# Nanobody substitutions against a DUF5666 domain-containing protein

The target is a DUF5666 domain-containing protein from Bacteria candidate phyla.

Target sequence: MTNTDKWEKVEMAPTWDFEESSEMIGTFIITEDKVGPNESKMHTFDVEGSIFGVWGNTVLDDRLKQVQPGDKAKIVYVGLEKSEKSGREYKNFEVYRSKKIGKSDES

Starting nanobody, numbered sequentially along the chain: QVQLQESGGGLVQPGGSLRLSCAASGSIISDYSMGWYRQAPGKQREPVAISASDGKTNYAEPVKGRFTISRDNAQNKVYLQMNSLKPEDTAVYYCWLLDKAIFRFSWGQGTQVTVSS

Predicted complex (target, then binder):
Amino acid sequence: MTNTDKWEKVEMAPTWDFEESSEMIGTFIITEDKVGPNESKMHTFDVEGSIFGVWGNTVLDDRLKQVQPGDKAKIVYVGLEKSEKSGREYKNFEVYRSKKIGKSDES
Amino acid sequence: QVQLQESGGGLVQPGGSLRLSCAASGSIISDYSMGWYRQAPGKQREPVAISASDGKTNYAEPVKGRFTISRDNAQNKVYLQMNSLKPEDTAVYYCWLLDKAIFRFSWGQGTQVTVSS
Repeated sequence: MTNTDKWEKVEMAPTWDFEESSEMIGTFIITEDKVGPNESKMHTFDVEGSIFGVWGNTVLDDRLKQVQPGDKAKIVYVGLEKSEKSGREYKNFEVYRSKKIGKSDES
Repeated sequence: QVQLQESGGGLVQPGGSLRLSCAASGSIISDYSMGWYRQAPGKQREPVAISASDGKTNYAEPVKGRFTISRDNAQNKVYLQMNSLKPEDTAVYYCWLLDKAIFRFSWGQGTQVTVSS
């Protein structure tokens, strides 16, 4: 048998478990819509050399609009909250972006 | 399975230009997000340029205005046009592809770009 076959590197990327670790610090890569069988929004980060997905929701999607590819961001899960308008529960997050200048750019 | 092969790397003087190419096989790229990563010696890898599946492009701040990502769906390729190159652009550049239906990334083997006098 010859070993001249071309092989691709195949990786399955996990999603970040905010129940296990409520704080994620990573470099933002891309936001995709219609991800997976439920066609959900997914924000993808590089966390210390490993790729993680973060499932979107209305709050998180809105706060990540100001984060560009290559930005270092911190996402903190702060808990379940109830919408006053709809009565539905949603996961609430805080999002921080590392700034190019300043002493607190690493959060 | 998708296979990605980068080409077009090399040695170039500061201020010069290179065009990287990423040929995909095993799938048609039109429905995937694709992009470029780079890793310089002693540094964490970082995204460089992104061509999202919805047609939008985005760039990391250090390369905005200098680098342009584009696609050729007929030839199943993605390109990175790199202009006004600087020594800090020296890195191995990796092409990647995201299959969002199953949330799976594929990476190429990388191509070396060296910007030096």

All structures and changes in binding described here are computed predictions, and none has been measured.

## Y59W

Versus the starting sequence, our initial working design, Y59W is predicted to bind about equally well. Both rings at this CDR2 position only graze target P69, which may be why size matters little. Binder R104 gains a salt bridge to target E8, without evident benefit. Y59 stays.

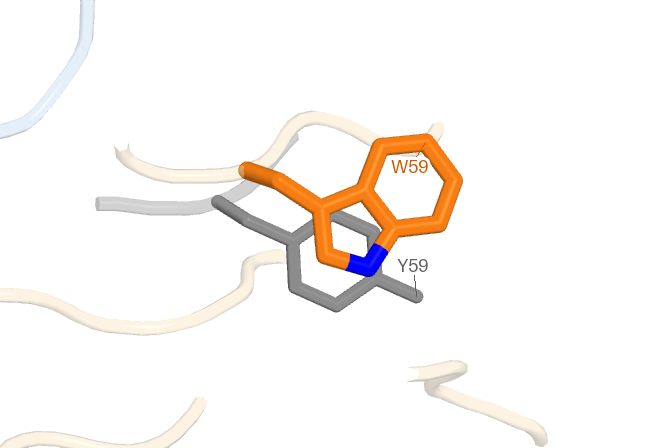
Y59W, with no target residue near enough to draw; close-ups show the old side chain in gray, the new in orange and target residues in blue. These views use one predicted model apiece and draw its polar contacts as dashes; a bond that most other predictions lack is treated as absent in the text.

## I50R/L98A/F103R

Applied to the working design, I50R/L98A/F103R yields a far looser predicted binder. Originally, I50 in CDR2 rests on target I30 and P69, while in CDR3, L98 touches target E32 and F103 lies against target A13, V35, M42, T44, F52 and G53. The variant cannot be placed reliably. Charges in largely nonpolar surroundings could be costly, though no single substitution can be blamed.

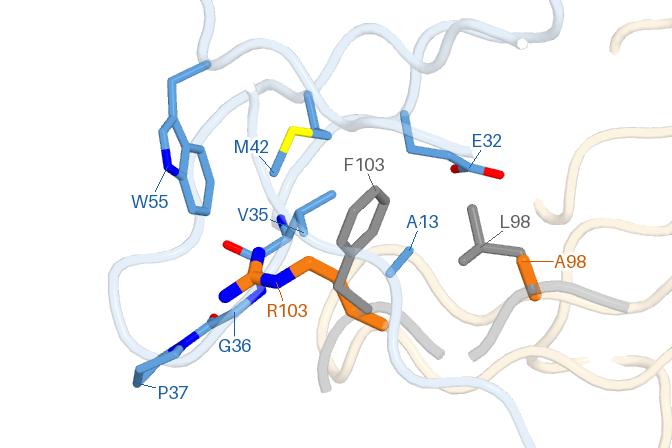
F103R and L98A laid onto the earlier design's pose, near target A13, E32, V35 and M42.

## I50V/S53N/F105Y

The I50V/S53N/F105Y variant is thought to leave the nanobody less able to bind. It shortens I50, enlarges the CDR2 serine that hydrogen-bonds to target E32, and adds a hydroxyl to the CDR3 ring lying on target T44 and I51. Its placement is uncertain, and the effects cannot be separated.

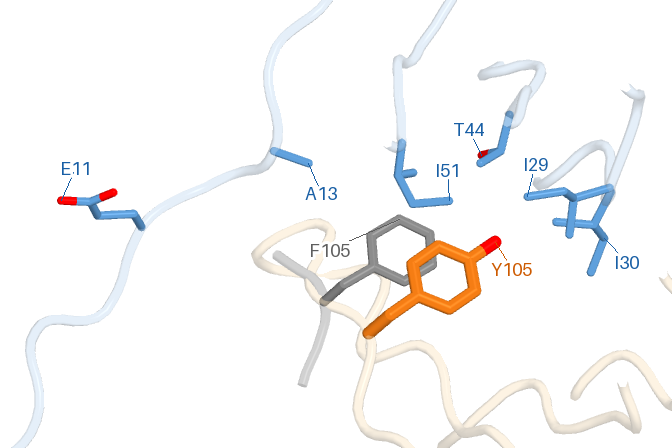
F105Y with target I29, I30, T44 and I51.

## S53R

Taken alone, S53R may well bind less tightly than the working design, according to the prediction. Arginine could in principle pair with target E32, but no dependable pose emerges. The short serine's hydrogen bond may rely on a spacing that a long side chain cannot match.

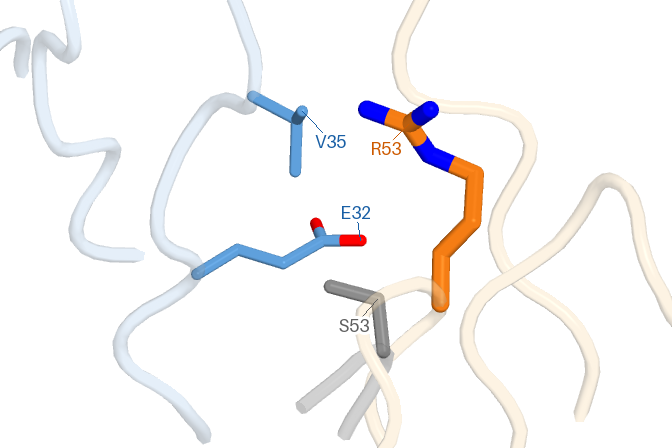
S53R with target E32 and V35.

## S33G/I50L/F105Y

Versus the working design, S33G/I50L/F105Y is predicted to bind worse. Glycine removes the CDR1 hydroxyl that bonds to target E32, leucine reshapes the side chain facing target I30 and P69, and tyrosine makes position 105 more polar. With the binding geometry unresolved, the responsible change is unknown.

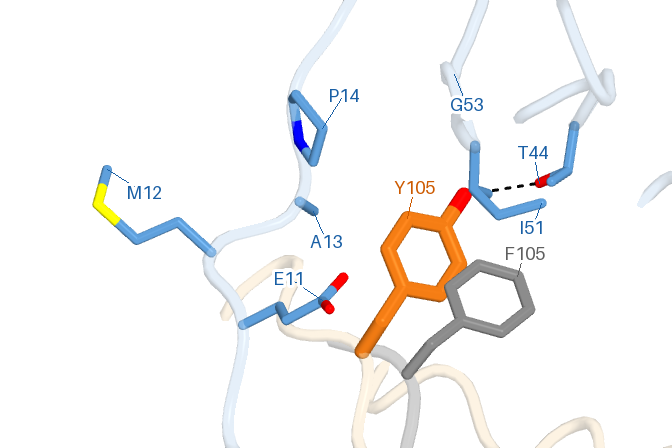
F105Y with target A13, T44, I51 and G53.

## L98R

L98R yields a looser binder in the model. The leucine sits against target E32, so a positive charge might seem suitable, but the new contacts cannot be established. Binder S33, S53 and K100 already engage that glutamate, and arginine may crowd them.

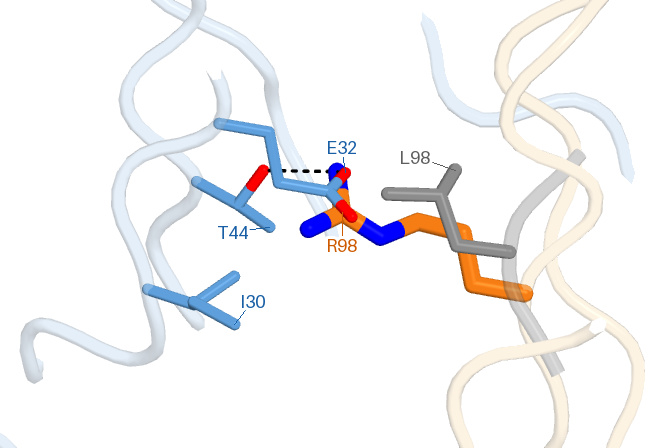
L98R with target I30, E32 and T44.

## S33L/A101G/F105Y

The S33L/A101G/F105Y variant is expected to be less able to bind. Leucine cannot supply serine's hydrogen bond to target E32, and glycine may loosen CDR3 where A101 skims target G36 and P37. No trustworthy pose is available. F105Y recurs in these weaker combinations, but is not isolated by them.

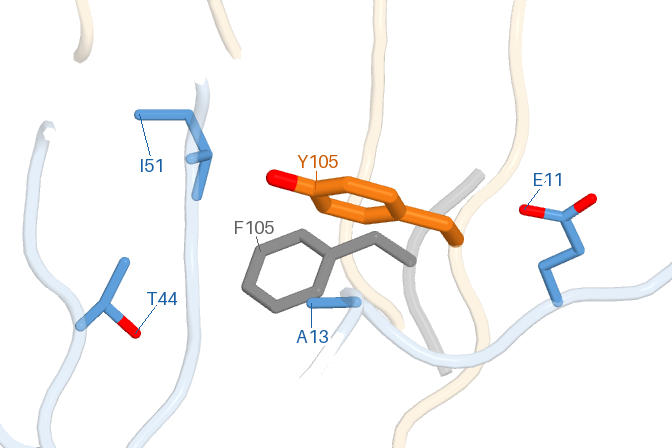
F105Y with target E11, A13, T44 and I51.

## S53K

On its own, S53K may well weaken predicted binding. As with arginine, the serine hydroxyl that meets target E32 is gone and the complex is poorly defined. Opposite charge seems a poor replacement for a short, well-placed donor here.

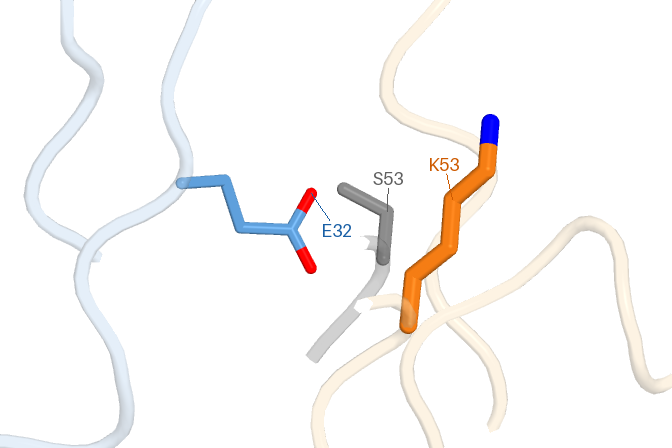
S53K with target E32.

## I102F

Versus the working design, I102F is computed to bind about as well. I102 in CDR3 only brushes target M12, and phenylalanine makes no persistent contact. Extra hydrophobic surface presumably adds little with nothing to rest against. I102 stays.

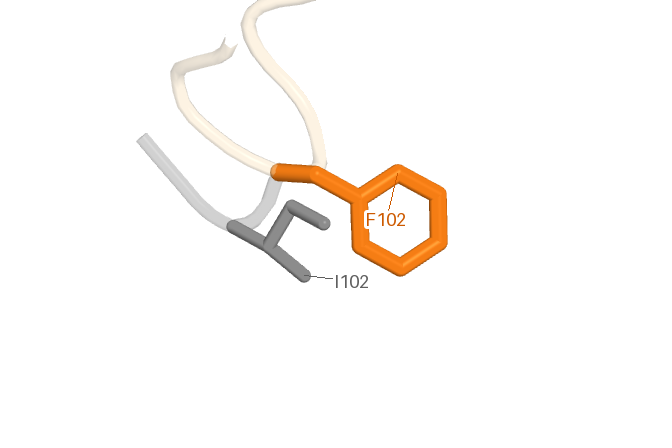
I102F, with no target residue near enough to draw.

## F103V

F103V yields a looser predicted binder. The phenylalanine spans a broad patch that includes target A13, V35, M42 and F52. The valine variant has no well-defined pose, but a short side chain branching next to the backbone plausibly reaches too little of this surface.

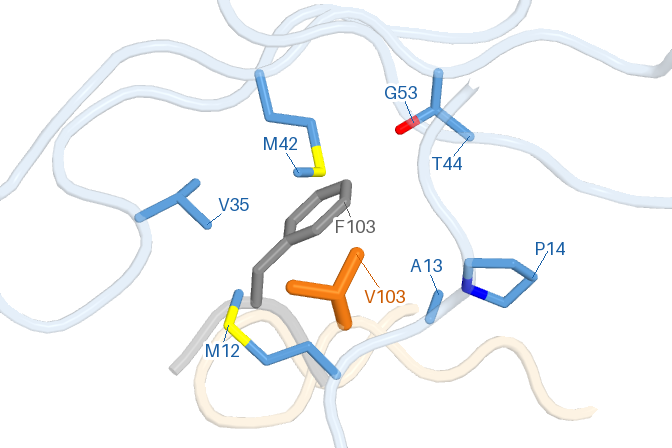
F103V with target A13, V35, M42, T44 and G53.

## K100N

The K100N variant is thought to be less able to bind. K100 in CDR3 lies along target E32 and V35, forms a salt bridge with E32, and hydrogen-bonds to the target backbone at D33 and G36. The variant's contacts are uncertain, but asparagine lacks both the reach and the charge of lysine.

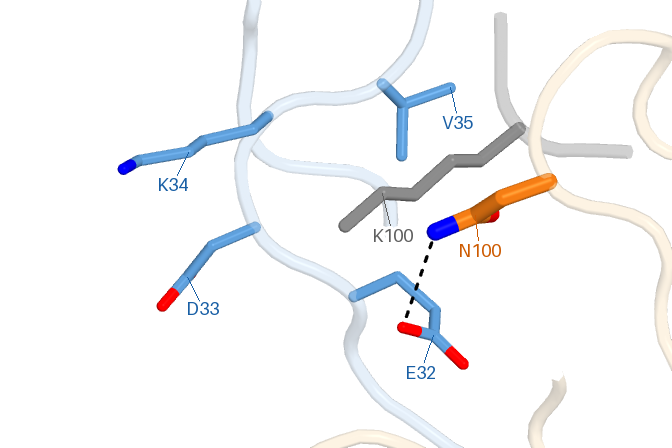
K100N with target E32, D33, K34 and V35.

## S33N

Taken alone, S33N may well bind less tightly, as modelled. Asparagine can donate hydrogen bonds as serine does, yet the variant finds no convincing position on the target. The space beside target E32 may be too narrow for the larger amide.

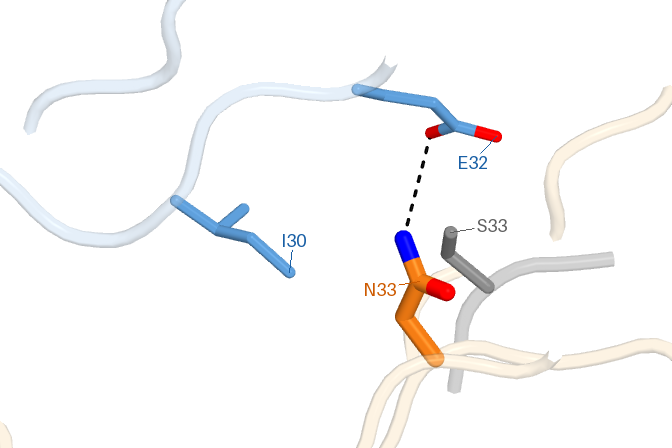
S33N with target I30 and E32.

## A52S/A101G/F103I

Versus the working design, A52S/A101G/F103I is predicted to bind worse. Both alanines are marginal contacts, A52 in CDR2 with target I30 and A101 with target G36 and P37. Isoleucine branches early like valine, making F103I a reasonable suspect, but the pose is unreliable and the other changes may contribute. The starting sequence remains the working design.

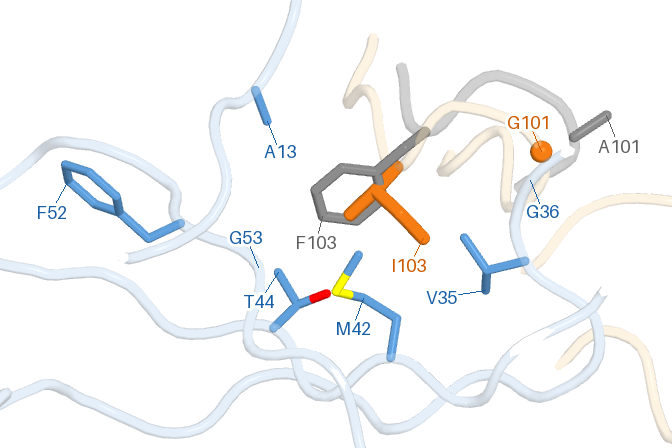
F103I and A101G laid onto the earlier design's pose, near target A13, V35, G36 and M42.

## I50Y

I50Y yields a far tighter predicted binder. Tyrosine keeps the contacts with target I30 and P69 and extends to target I29, so the broad ring probably covers this nonpolar patch more fully.

The gain comes despite losses elsewhere: the hydrogen bond from binder Y37 to target D46, the salt bridge from binder K100 to target E32, and the packing of binder W107 on target I51. None of these appears indispensable. The I50Y variant becomes the working design.

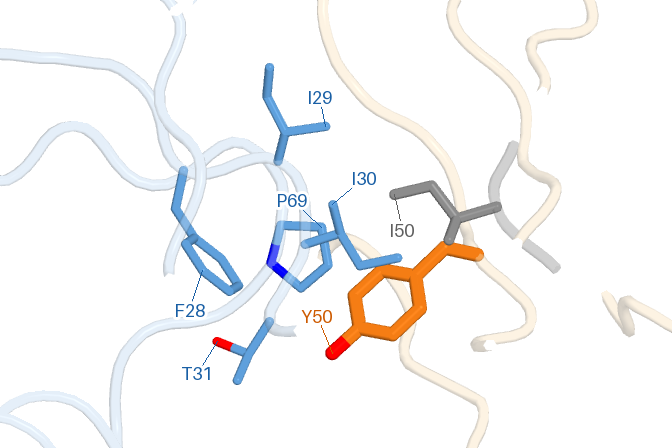
I50Y with target F28, I29, I30, T31 and P69.

## F105M

The F105M variant is thought to leave the nanobody far less able to bind. In the working design, F105 lies across target I29, T44 and I51; methionine keeps the isoleucines but loses T44. Binder S53 also loses its hydrogen bond to target E32, while binder Y37 regains its bond to target D46. A flat, rigid ring probably fills this site better than a flexible chain.

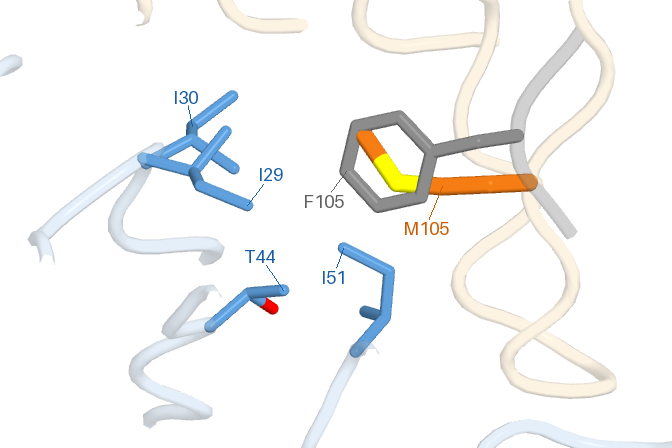
F105M with target I29, I30, T44 and I51.

## S33K

Taken alone, S33K may well bind far less tightly than the working design, by the prediction. Lysine replaces the hydroxyl that bonds to target E32, and no credible pose results. Together with S33N, this suggests that position 33 has little room, even for a complementary charge.

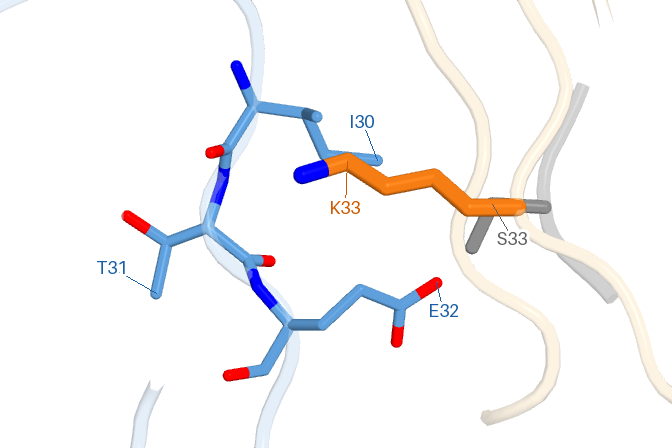
S33K laid onto the earlier design's pose, near target I30, T31 and E32.

## I102R

Versus the working design, I102R is predicted to bind worse. The isoleucine lightly touches the target loop from V10 to A13, whereas arginine has no lasting partner, and binder R104 comes to rest on target V10. Phenylalanine also lacked contact and cost nothing evident in the earlier design, so the contacts do not explain this decline.

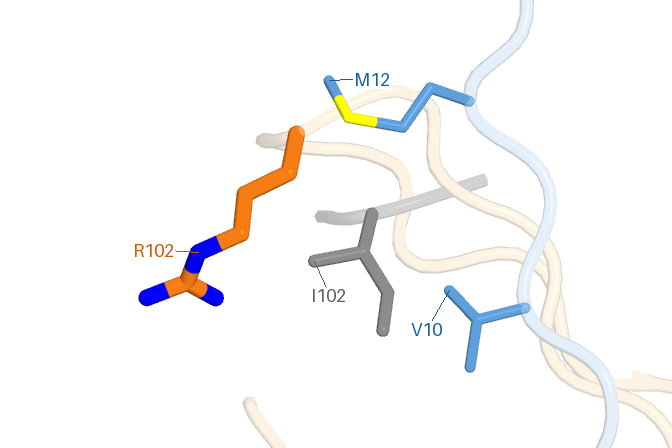
I102R with target V10 and M12.

## Y32S/Y59F/R104H

Y32S/Y59F/R104H yields a looser binder in the model. In CDR1, Y32S gives up a faint contact with target E32, while Y59F still grazes target Q68 and P69. In CDR3, R104H trades a salt bridge with target E8 for packing on target V10 and E11 and a hydrogen bond to the E11 backbone. Binder S33 also settles against target E32. The lost charge pair may matter, but its effect is not isolated, and the working design is unchanged.

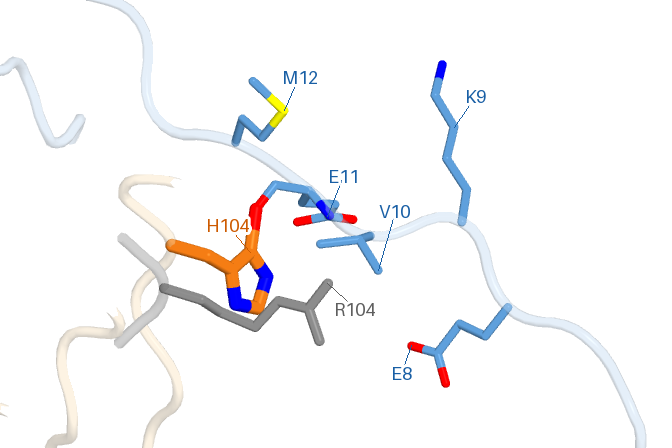
R104H with target E8, V10 and E11.

## S33G/Y50N/F103L

The S33G/Y50N/F103L variant is thought to leave the nanobody better able to bind. G33 bonds to target E32 through its backbone in place of the serine hydroxyl. N50 gives up tyrosine's packing on target I29 and P69, keeps target I30, and hydrogen-bonds to the I29 backbone. L103 retains target M42 and rests against target A13, but loses phenylalanine's packing on target M12, E32, V35 and T44 and its backbone bond to A13.

Elsewhere, binder S53 gains a backbone hydrogen bond to target E32 and binder K64 leans on target Q68, while binder P47 leaves target I29 and binder L98 leaves target E32. Smaller side chains may let the backbones approach more closely, although no substitution can be credited individually. All three are carried forward.

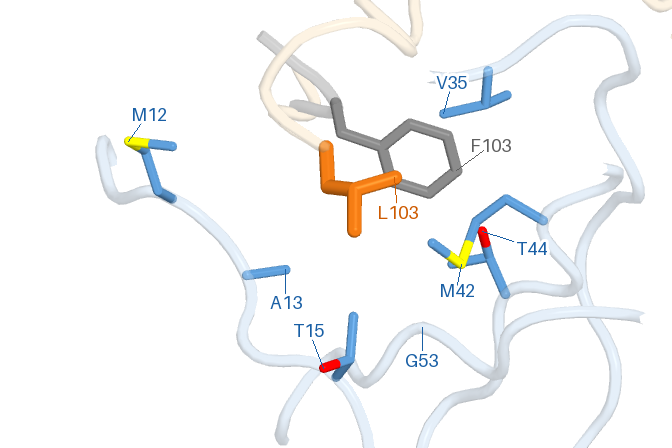
F103L with target M12, A13, V35, M42 and T44.

## The resulting design

The best design overall is S33G/I50N/F103L relative to the start. It is predicted to bind far better than the starting nanobody, with moderate confidence in the modelled interface.

Final sequence: QVQLQESGGGLVQPGGSLRLSCAASGSIISDYGMGWYRQAPGKQREPVANSASDGKTNYAEPVKGRFTISRDNAQNKVYLQMNSLKPEDTAVYYCWLLDKAILRFSWGQGTQVTVSS

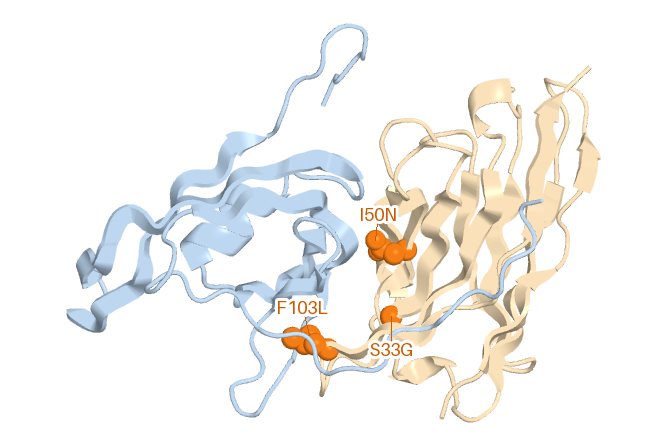
The whole final complex, with the target pale blue, the binder pale orange and side chains that differ from the start as orange spheres.

## What the predictions favor

Around target E32, the predictions favor small, close hydrogen-bond donors: serine or, in the final combination, glycine at binder 33, and serine at 53. They also favor lysine at 100, which in the final design lies along target E32 and V35 and bonds to the D33 backbone without a salt bridge. Adding positive residues at binder 33, 53 or 98 lowers predicted binding, as does asparagine at 33 or 100.

Target I29 and I30 form the other focus. Binder 50 does well with tyrosine covering them or, alongside G33 and L103, with asparagine bonding to the target backbone. Phenylalanine is favored at binder 105, across target I29, T44 and I51; methionine fares much worse, and tyrosine appears only in weaker combinations. Binder 103 suits a nonpolar residue reaching target A13 and M42, either phenylalanine or leucine in the final combination, while valine is best avoided.

The final model also draws on unvaried binder residues: Y37 and W96 on target I29, R45 paired with target D46, P47 and N58 on target P69, and K64 bonded to target Q68. Binder K56 lies near target K41, a possible repulsion that remains untested. At the margins, larger aromatics at binder 59 and 102 bring no predicted gain, and arginine at 102 is disfavored.